Student: What is the tryptophan in this minibinder resting on?

Tutor: On a helical glycine of the target, a PH domain-containing protein from vascular plants. Having no side chain, the glycine leaves room among its bulkier neighbours. Every structure here, and every gain, loss or tie, is a computed estimate rather than a measurement.

Student: Here is the target: MENIWRALSGQDPNPEDYTGIEFWSNPERSGWLTKQGDYIKTWRRRWFILKQGKLFWFKDSHNITPGSTPRGVIPVGTCLTVRGAEDLLNKPFAFELSTGEYTMYFVADTEKEKEEWINSIGRAIVQHSRSVTESEVVDYDNK

And the starting binder: GYPIIANVKKDGSIELPDDEHAEKAEKLSEEELKKLIEDRLNKLSGKSFKLGESYSSDTWVAVDV

Here is the predicted structure of the unmutated complex.
Amino acid sequence: MENIWRALSGQDPNPEDYTGIEFWSNPERSGWLTKQGDYIKTWRRRWFILKQGKLFWFKDSHNITPGSTPRGVIPVGTCLTVRGAEDLLNKPFAFELSTGEYTMYFVADTEKEKEEWINSIGRAIVQHSRSVTESEVVDYDNK
Amino acid sequence: GYPIIANVKKDGSIELPDDEHAEKAEKLSEEELKKLIEDRLNKLSGKSFKLGESYSSDTWVAVDV
């Protein structure tokens, strides 16, 4: 619910969502993509950065500094799919990124960039979706 | 307990990203894994997905085992 209100009001992401991530240096991947808006389906060109399991995007500039404020941030480790969307959207080089609750749509500039983004995000999902955690708390002393 | 992340290649083959994923997937028949992938992708899309075809892009999909 709060994420919908932030999108509708144009508010920036909560800085706590990326604490300790230096998105301005040594990104795993960066580049321009055209992203569909969440409520009003306009297409906007954004600078994207993938780093440490987060996908960031920024308005208007690829000159990202520590003072830059992302327009949006997605934790890719919670995503369920990333795949092509060219047939669905009838747009060349389109792809989608889905969570259990909603889907985001993007258009890359080339086939190669589409493929590289899909696979970079896919590998980040693998790296960051793993539950450390499923160390089961139950000790089985079967003696 | 954590999801298997599968990579469905453009030629329709399924790749697993590491040995840990492969070991979890060995607990399933090939048909069971394919069904989990199809079910997840069909639930998340307004368009049918069916394995056994070729595609314009690779697909990454998380499934629960």
């Amino acid at each position: 619910m709060e994420n919908i209100w932030r999108a509708l009001s144009g508010q920036d992401p909560n800085p706590e969502d990326y604490t300790g991530i230096e998105f301005w240096s040594n990104p795993e991947r960066s580049g321009w993509l055209t992203k569909q808006g969440d409520y009003i389906k306009t297409w906007r060109r954004r600078w994207f950065i993938l780093k440490q399991g987060k996908l960031f995007w920024f308005k208007d500039s690829h000159n990202i500094t520590p003072g830059s404020t992302p327009r949006g941030v997605i934790p890719v480790g919670t995503c369920l799919t990333v795949r092509g969307a060219e047939d669905l959207l009838n747009k060349p080089f389109a792809f989608e990124l889905s969570t259990g609750e909603y889907t985001m749509y993007f258009v890359a500039d080339t086939e190669k960039e589409k493929e590289e983004w899909i696979n970079s995000i896919g590998r980040a999902i693998v790296q960051h979706s793993r539950s450390v955690t499923e160390s089961e708390v139950v000790d089985y002393d079967n003696k | 307990g954590y999801p298997i992340i599968a990579n469905v290649k453009k030629d329709g083959s399924i790749e697993l990203p590491d040995d840990e994923h492969a070991e979890k997937a060995e607990k399933l028949s090939e048909e069971e894994l394919k069904k989990l992938i199809e079910d997840r992708l069909n639930k998340l899309s307004g368009k049918s997905f069916k394995l056994g075809e070729s595609y314009s892009s690779d697909t990454w999909v998380a499934v629960d085992v």

How do they meet?

Tutor: The binder's Trp60 and Ala62 pair backbones with the target strand at Val82 and Leu80, while a binder loop approaches Glu86, Lys114 and Asn119. Residues numbered above 65 always belong to the target.

Student: The first trial is p.Lys10Ile/p.Ala62Ser. What do those positions do?

Tutor: Lys10, in a loop, forms a salt bridge with the target's Glu115, and Ala62 lies against Leu80. The variant is expected to be a far weaker binder. It has no reliable placement; losing either the charge or the nonpolar contact could be responsible.

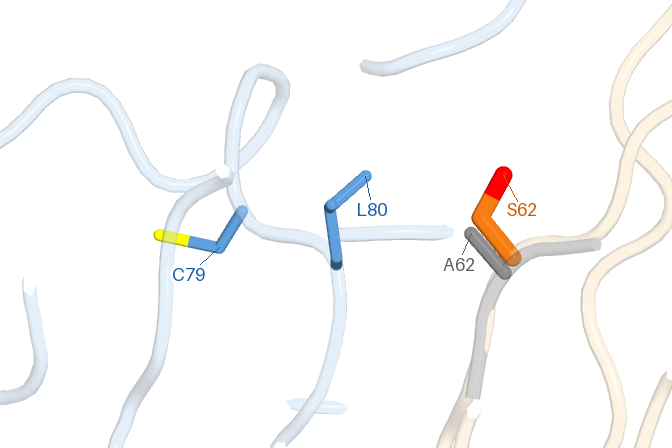
Change p.Ala62Ser near Cys79 and Leu80, overlaid on the earlier pose, with the old side chain gray, the new orange and target residues blue. Dashes in these pictures mark polar contacts in a single prediction; the text goes by what most predictions agree on, which may be fewer bonds.

Student: And p.Arg40Gln/p.Leu41Phe, in the second helix?

Tutor: Arg40 rests on the target's Leu80; Leu41 covers Thr81 and Arg83, hydrogen-bonding through backbone to the latter. The predicted loss is large. Gln40 only grazes Leu80, and Phe41 keeps the packing without the bond, perhaps fitting awkwardly.

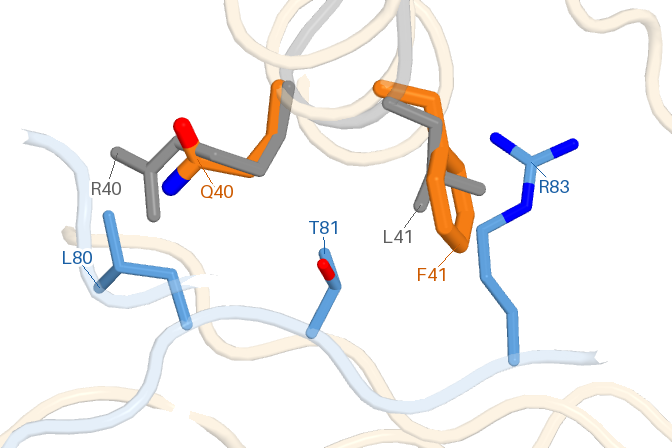
Changes p.Arg40Gln/p.Leu41Phe beside Leu80, Thr81 and Arg83.

Student: What about p.Asp58Ser?

Tutor: This loop aspartate hydrogen-bonds to the target's Asn119. The change is predicted to stabilize the complex, and becomes the current lead. Ser58 bonds to Glu115 through side chain and backbone, while Lys10 shifts its salt bridge to Glu111. A small neutral hydroxyl probably suits this acidic patch better than another carboxylate.

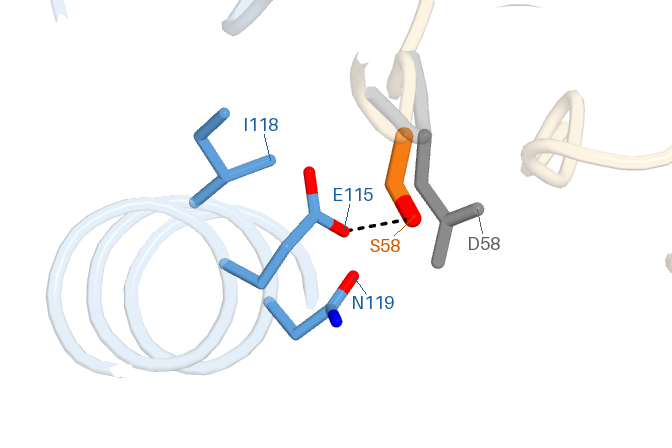
Change p.Asp58Ser near Glu115, Ile118 and Asn119.

Student: Next comes p.Arg40Thr/p.Leu41Lys.

Tutor: Those again replace the residues covering Leu80, Thr81 and Arg83. The modelled interaction gets much weaker, and the pose is uncertain. Lysine beside the target's Arg83 may be repelled, though neither change is isolated.

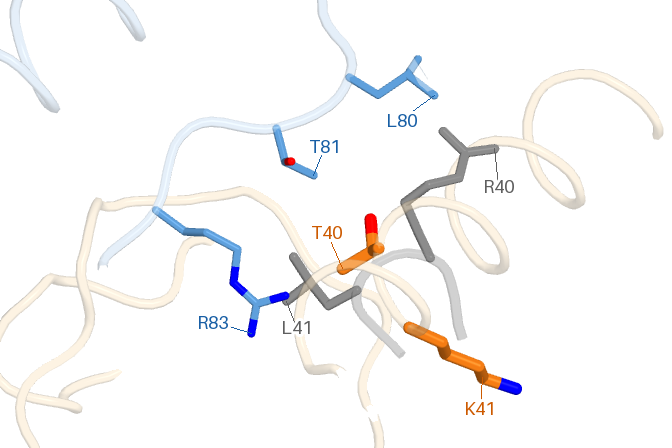
Changes p.Arg40Thr/p.Leu41Lys near Leu80, Thr81 and Arg83, overlaid on the earlier pose.

Student: How does p.Lys24Ala/p.Ser56Glu/p.Ala62Lys fare?

Tutor: Lys24, in the first helix, has no steady contact; Ser56 bonds to the target's Glu86 and Lys114; Ala62 sits on Leu80. Together the changes are expected to hurt. Glu56 loses serine's bonds and faces a like charge in Glu86. Lys62 adds bonds to Gly77, Cys79 and Ser129, which apparently do not compensate.

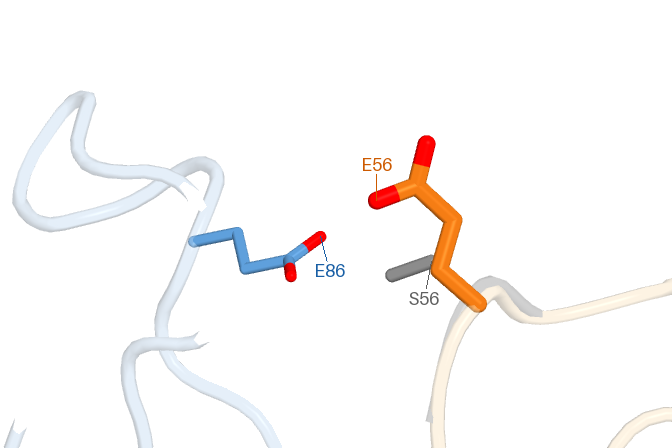
Change p.Ser56Glu beside Glu86.

Student: And the charge reversals p.Lys10Glu/p.Glu20Arg?

Tutor: Lys10 pairs with the target's Glu111, and helical Glu20 with Arg130. A large loss is predicted. Both salt bridges vanish, and Glu10 lands near Glu111 and Glu115, where repulsion is likely.

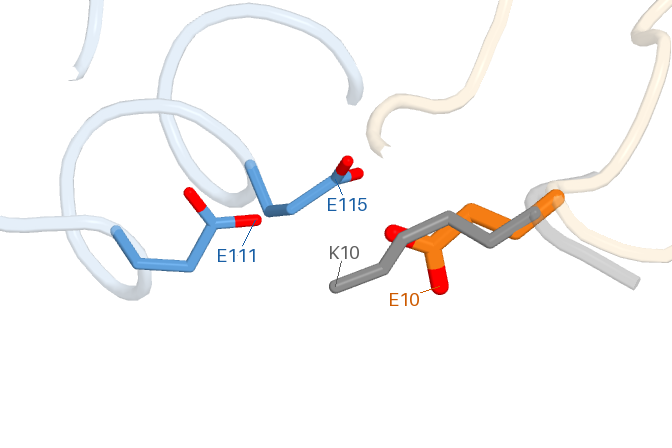
Change p.Lys10Glu near Glu111 and Glu115.

Student: What happens with p.Lys47Ser/p.Phe49Lys?

Tutor: In the current lead these loop residues merely brush the target, Lys47 at Asp87 and Leu88, Phe49 at Arg83. The pair is predicted to destabilize the complex. Neither replacement holds a contact, but such faint losses explain little.

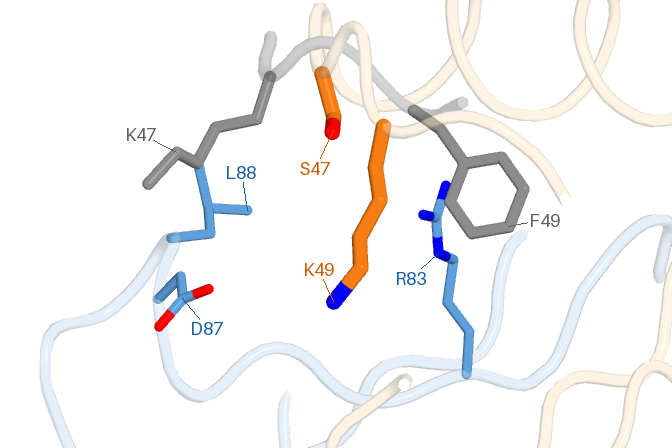
Changes p.Lys47Ser/p.Phe49Lys near Arg83, Asp87 and Leu88.

Student: Now the tryptophan itself, p.Trp60His.

Tutor: Trp60 spreads across the target's Val82, Ile118, Asn119, Gly122, Arg123 and Val126, and hydrogen-bonds to Asn119. Histidine is expected to hurt badly. No dependable pose emerges, probably because the smaller, more polar ring cannot fill the hollow over Gly122.

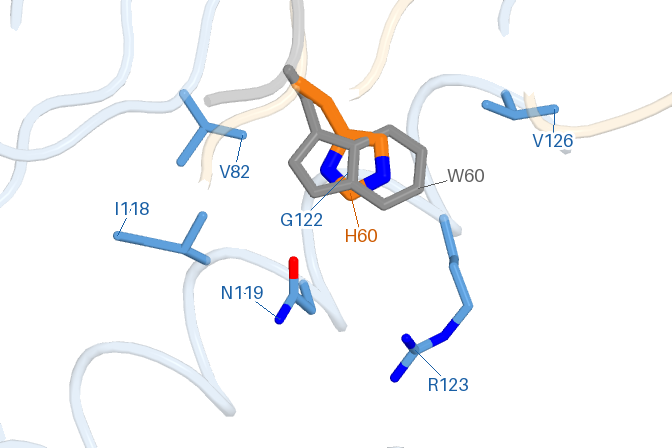
Change p.Trp60His among Val82, Ile118, Asn119, Gly122, Arg123 and Val126, overlaid on the earlier pose.

Student: What of p.Lys10Arg/p.Arg40Thr/p.Lys47Pro?

Tutor: Lys10 bridges to Glu111, Arg40 leans on Leu80, and Lys47 skims Asp87 and Leu88. The modelled interaction gets stronger, so all three enter the current lead. Arg10 reaches both Glu111 and Glu115, plausibly through its broad charged tip. Pro47 nestles against the target's Arg83 and Leu88, while Thr40 has no steady contact. The credit cannot be divided, but Thr40 is tolerated here, which casts suspicion on Lys41 earlier.

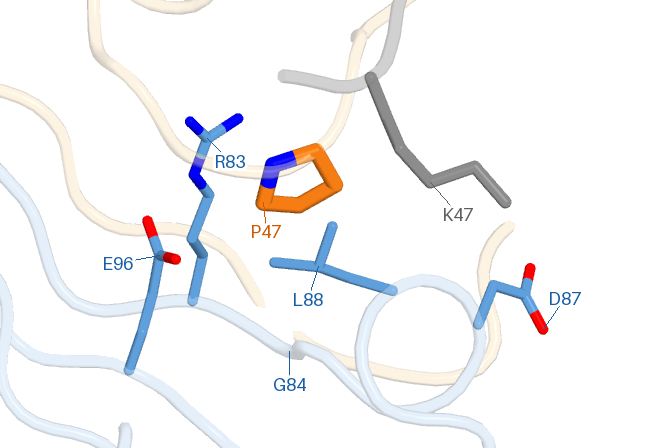
Change p.Lys47Pro near Arg83, Gly84, Asp87, Leu88 and Glu96.

Student: Then p.Lys24Ala/p.Ser56Glu, leaving Ala62 alone?

Tutor: Lys24 is still free of the target, and Ser56 still bonds to Glu86 and Lys114. Predicted binding is essentially unchanged. Glu56 keeps the backbone bond to Lys114, though near acidic Glu86 and Asp87. That points to Lys62 in the earlier loss, although the current lead has changed since.

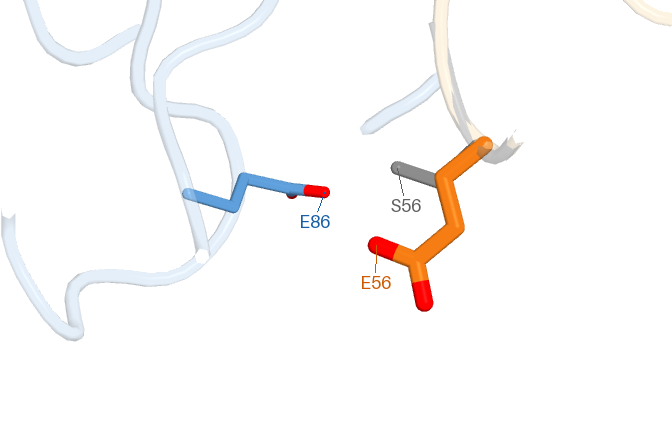
Change p.Ser56Glu next to Glu86.

Student: How about p.Pro17Leu/p.Ser58Tyr?

Tutor: Pro17, in a loop, touches the target's Val126, and Ser58 holds Glu115. This is expected to be a much weaker binder. Its placement is unresolved; tyrosine may crowd the target helix, or losing proline may loosen the loop.

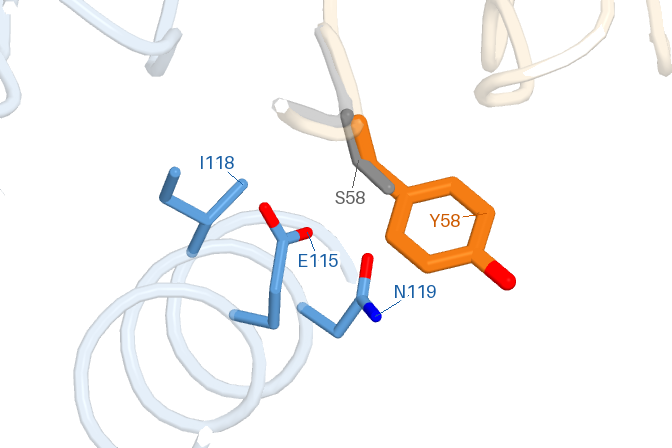
Change p.Ser58Tyr near Glu115, Ile118 and Asn119.

Student: And p.Pro3Thr/p.Leu16Phe/p.Ser56Glu?

Tutor: Of these, only Ser56 steadily engages the target, at Glu86 and Lys114. There is no clear predicted gain or loss. Thr3, in the first strand, and Phe16, in a loop, stay off the interface, and Glu56 again keeps its backbone bond, which may explain the tie.

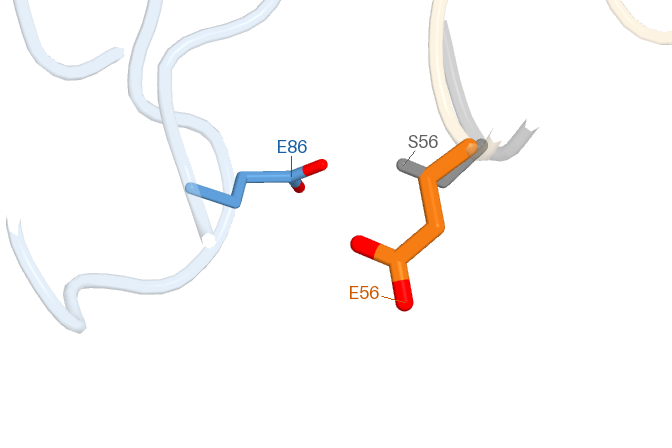
Change p.Ser56Glu alongside Glu86.

Student: What does p.Gly1Leu/p.Ala62Leu do?

Tutor: Gly1 has no lasting contact, while Ala62 pairs with and lies against Leu80. The modelled interaction stays about level. Leu62 preserves both contacts, suggesting room for a larger nonpolar group without obvious reward.

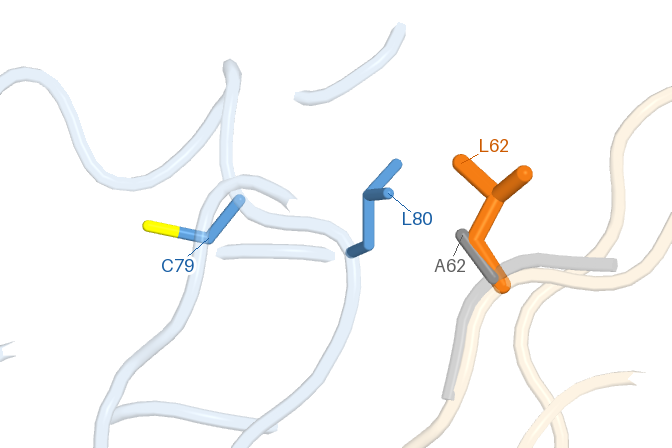
Change p.Ala62Leu beside Cys79 and Leu80.

Student: Now p.Pro3Thr/p.Ser56Glu by themselves.

Tutor: As before, Pro3 is off the interface and Ser56 bonds to Glu86 and Lys114. The result is a predicted gain, and both join the current lead. Glu56 remains near like charges, but the binder's Ser57 now bonds to Glu86 and Thr40 reaches Leu80, while backbone bonds to Arg83 disappear. Small rearrangements may matter, but with Glu56 appearing in earlier ties, the contacts offer no firm explanation.

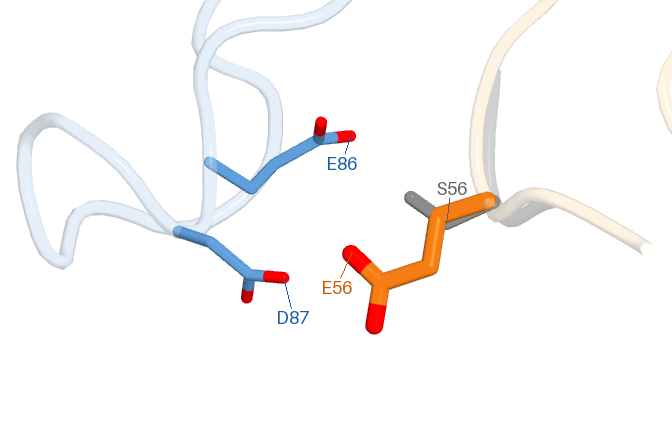
Change p.Ser56Glu near Glu86 and Asp87.

Student: What about p.Leu41Tyr?

Tutor: Leu41 lies across the target's Thr81 and Arg83. Tyrosine is predicted to destabilize the complex greatly. It contacts Arg83 but leaves Thr81, and Thr40 and Ala62 stop packing against Leu80. Like phenylalanine, it may be too bulky here.

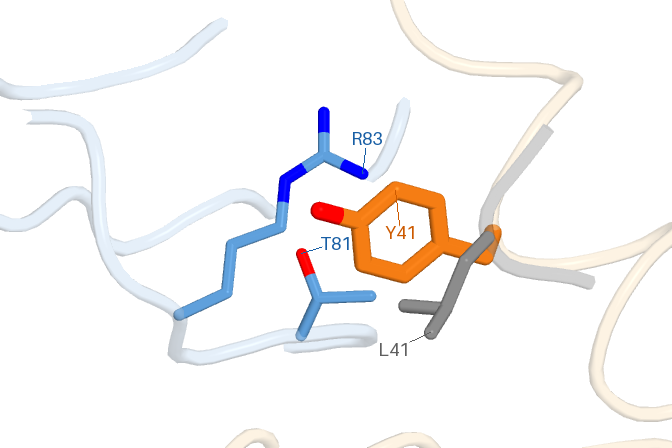
Change p.Leu41Tyr beside Thr81 and Arg83.

Student: And p.Asn7Glu/p.Asp18Ile/p.Phe49Met?

Tutor: These lightly touch the target's Asn119, Val126 and Arg83, respectively. The modelled interaction weakens sharply. Ile18 settles onto Val126, Glu7 still just grazes Asn119, and Met49 loses contact. Ser57 also releases Glu86, but the contacts hardly explain so large a drop.

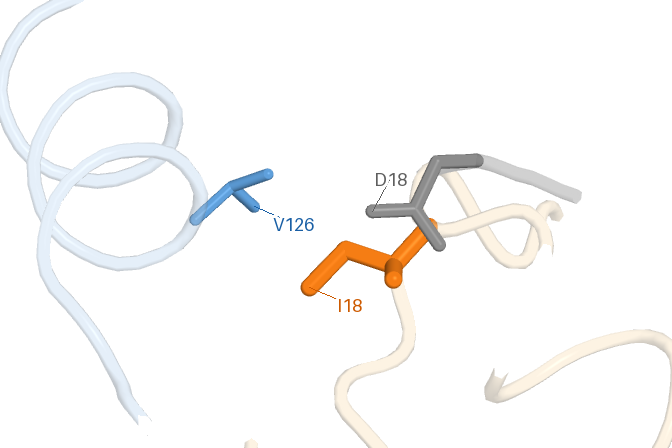
Change p.Asp18Ile near Val126, with the old binder overlaid on the new pose.

Student: How does p.Glu56Ser/p.Ser58Asn compare?

Tutor: Glu56 has its backbone bond to Lys114, and Ser58 grips Glu115. This variant is expected to be a weaker binder. Ser56 takes over Glu86 from Ser57, while Asn58 bonds to Asn119 and holds Glu115 only through backbone. Asp58 also chose Asn119, so serine's side-chain bond to Glu115 may be preferable, though the reversal at 56 could contribute.

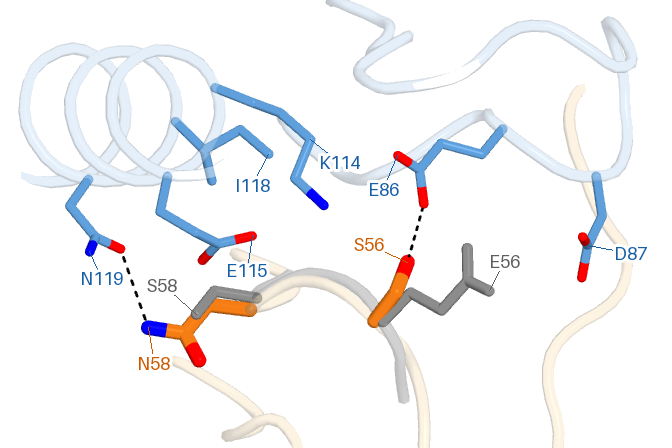
Changes p.Glu56Ser/p.Ser58Asn near Glu86, Asp87, Lys114, Glu115, Ile118 and Asn119.

Student: What about p.Ser57Lys?

Tutor: Ser57, in the same loop, hydrogen-bonds to the target's Glu86 and Lys114. Lysine brings a large predicted loss. No trustworthy pose remains; a long cation may fit poorly beside Lys114.

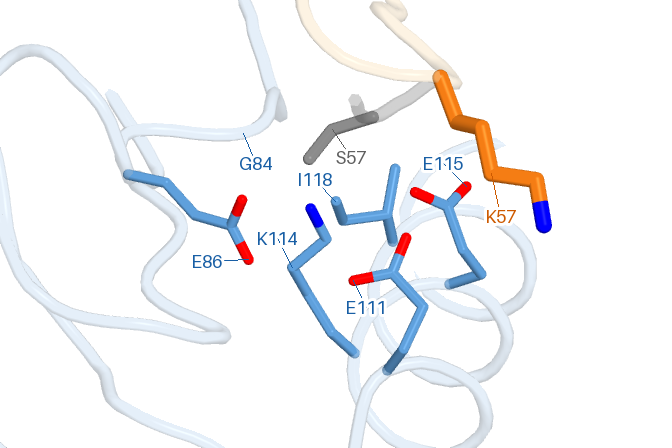
Change p.Ser57Lys among Gly84, Glu86, Glu111, Lys114, Glu115 and Ile118.

Student: And the opposite charge, p.Ser57Asp?

Tutor: It replaces the same link between Glu86 and Lys114, and is expected to hurt severely. Asp57 forms a salt bridge with Lys114 but sits near Glu111, which the binder's Arg10 releases. Since both charges lose, this mixed pocket probably favors a small neutral hydroxyl.

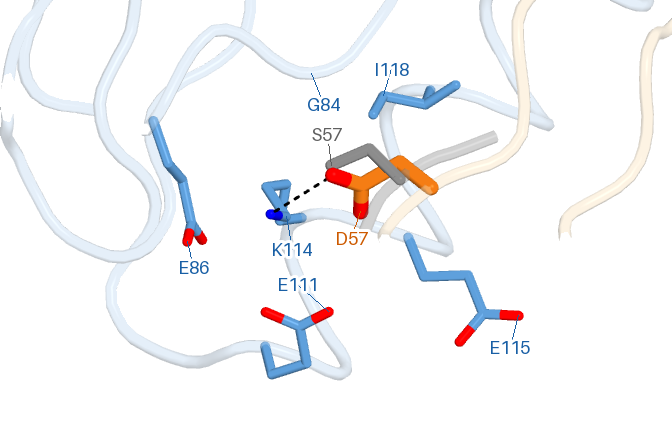
Change p.Ser57Asp among Gly84, Glu86, Glu111, Lys114, Glu115 and Ile118.

Student: Which design comes out best overall?

Tutor: The one carrying p.Pro3Thr/p.Lys10Arg/p.Arg40Thr/p.Lys47Pro/p.Ser56Glu/p.Asp58Ser. It has a confidently modelled interface and is expected to be a far stronger binder than the start.

Its sequence is: GYTIIANVKRDGSIELPDDEHAEKAEKLSEEELKKLIEDTLNKLSGPSFKLGESYESSTWVAVDV

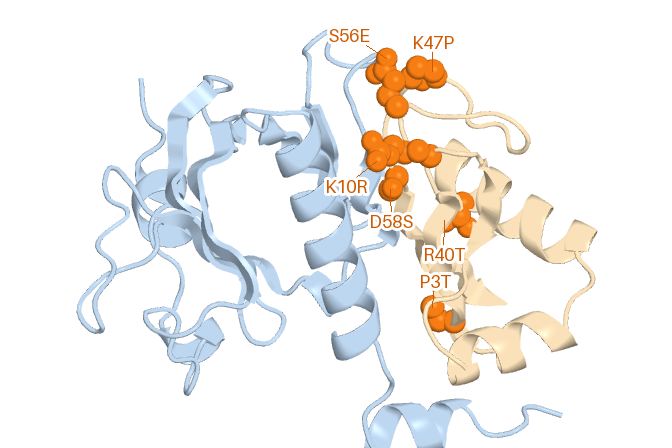
The final complex, with the target pale blue, the binder pale orange and side chains differing from the start as orange spheres.

Student: So what does this target want?

Tutor: The predictions favor a binder strand paired with the target's Leu80 and Val82, with tryptophan at 60 over Gly122 and alanine or leucine at 62. They favor leucine at 41 against Thr81 and Arg83, and serines at 57 and 58 bonding to Glu86, Lys114 and Glu115. A positive residue at 10 facing Glu111 and Glu115, and proline at 47 against Leu88, also look suitable, though their support comes from combined changes. The predictions argue against histidine at 60, either charge at 57, aspartate at 58 and tyrosine at 41, and less certainly against phenylalanine or lysine at 41, lysine at 62 and an acid at 10.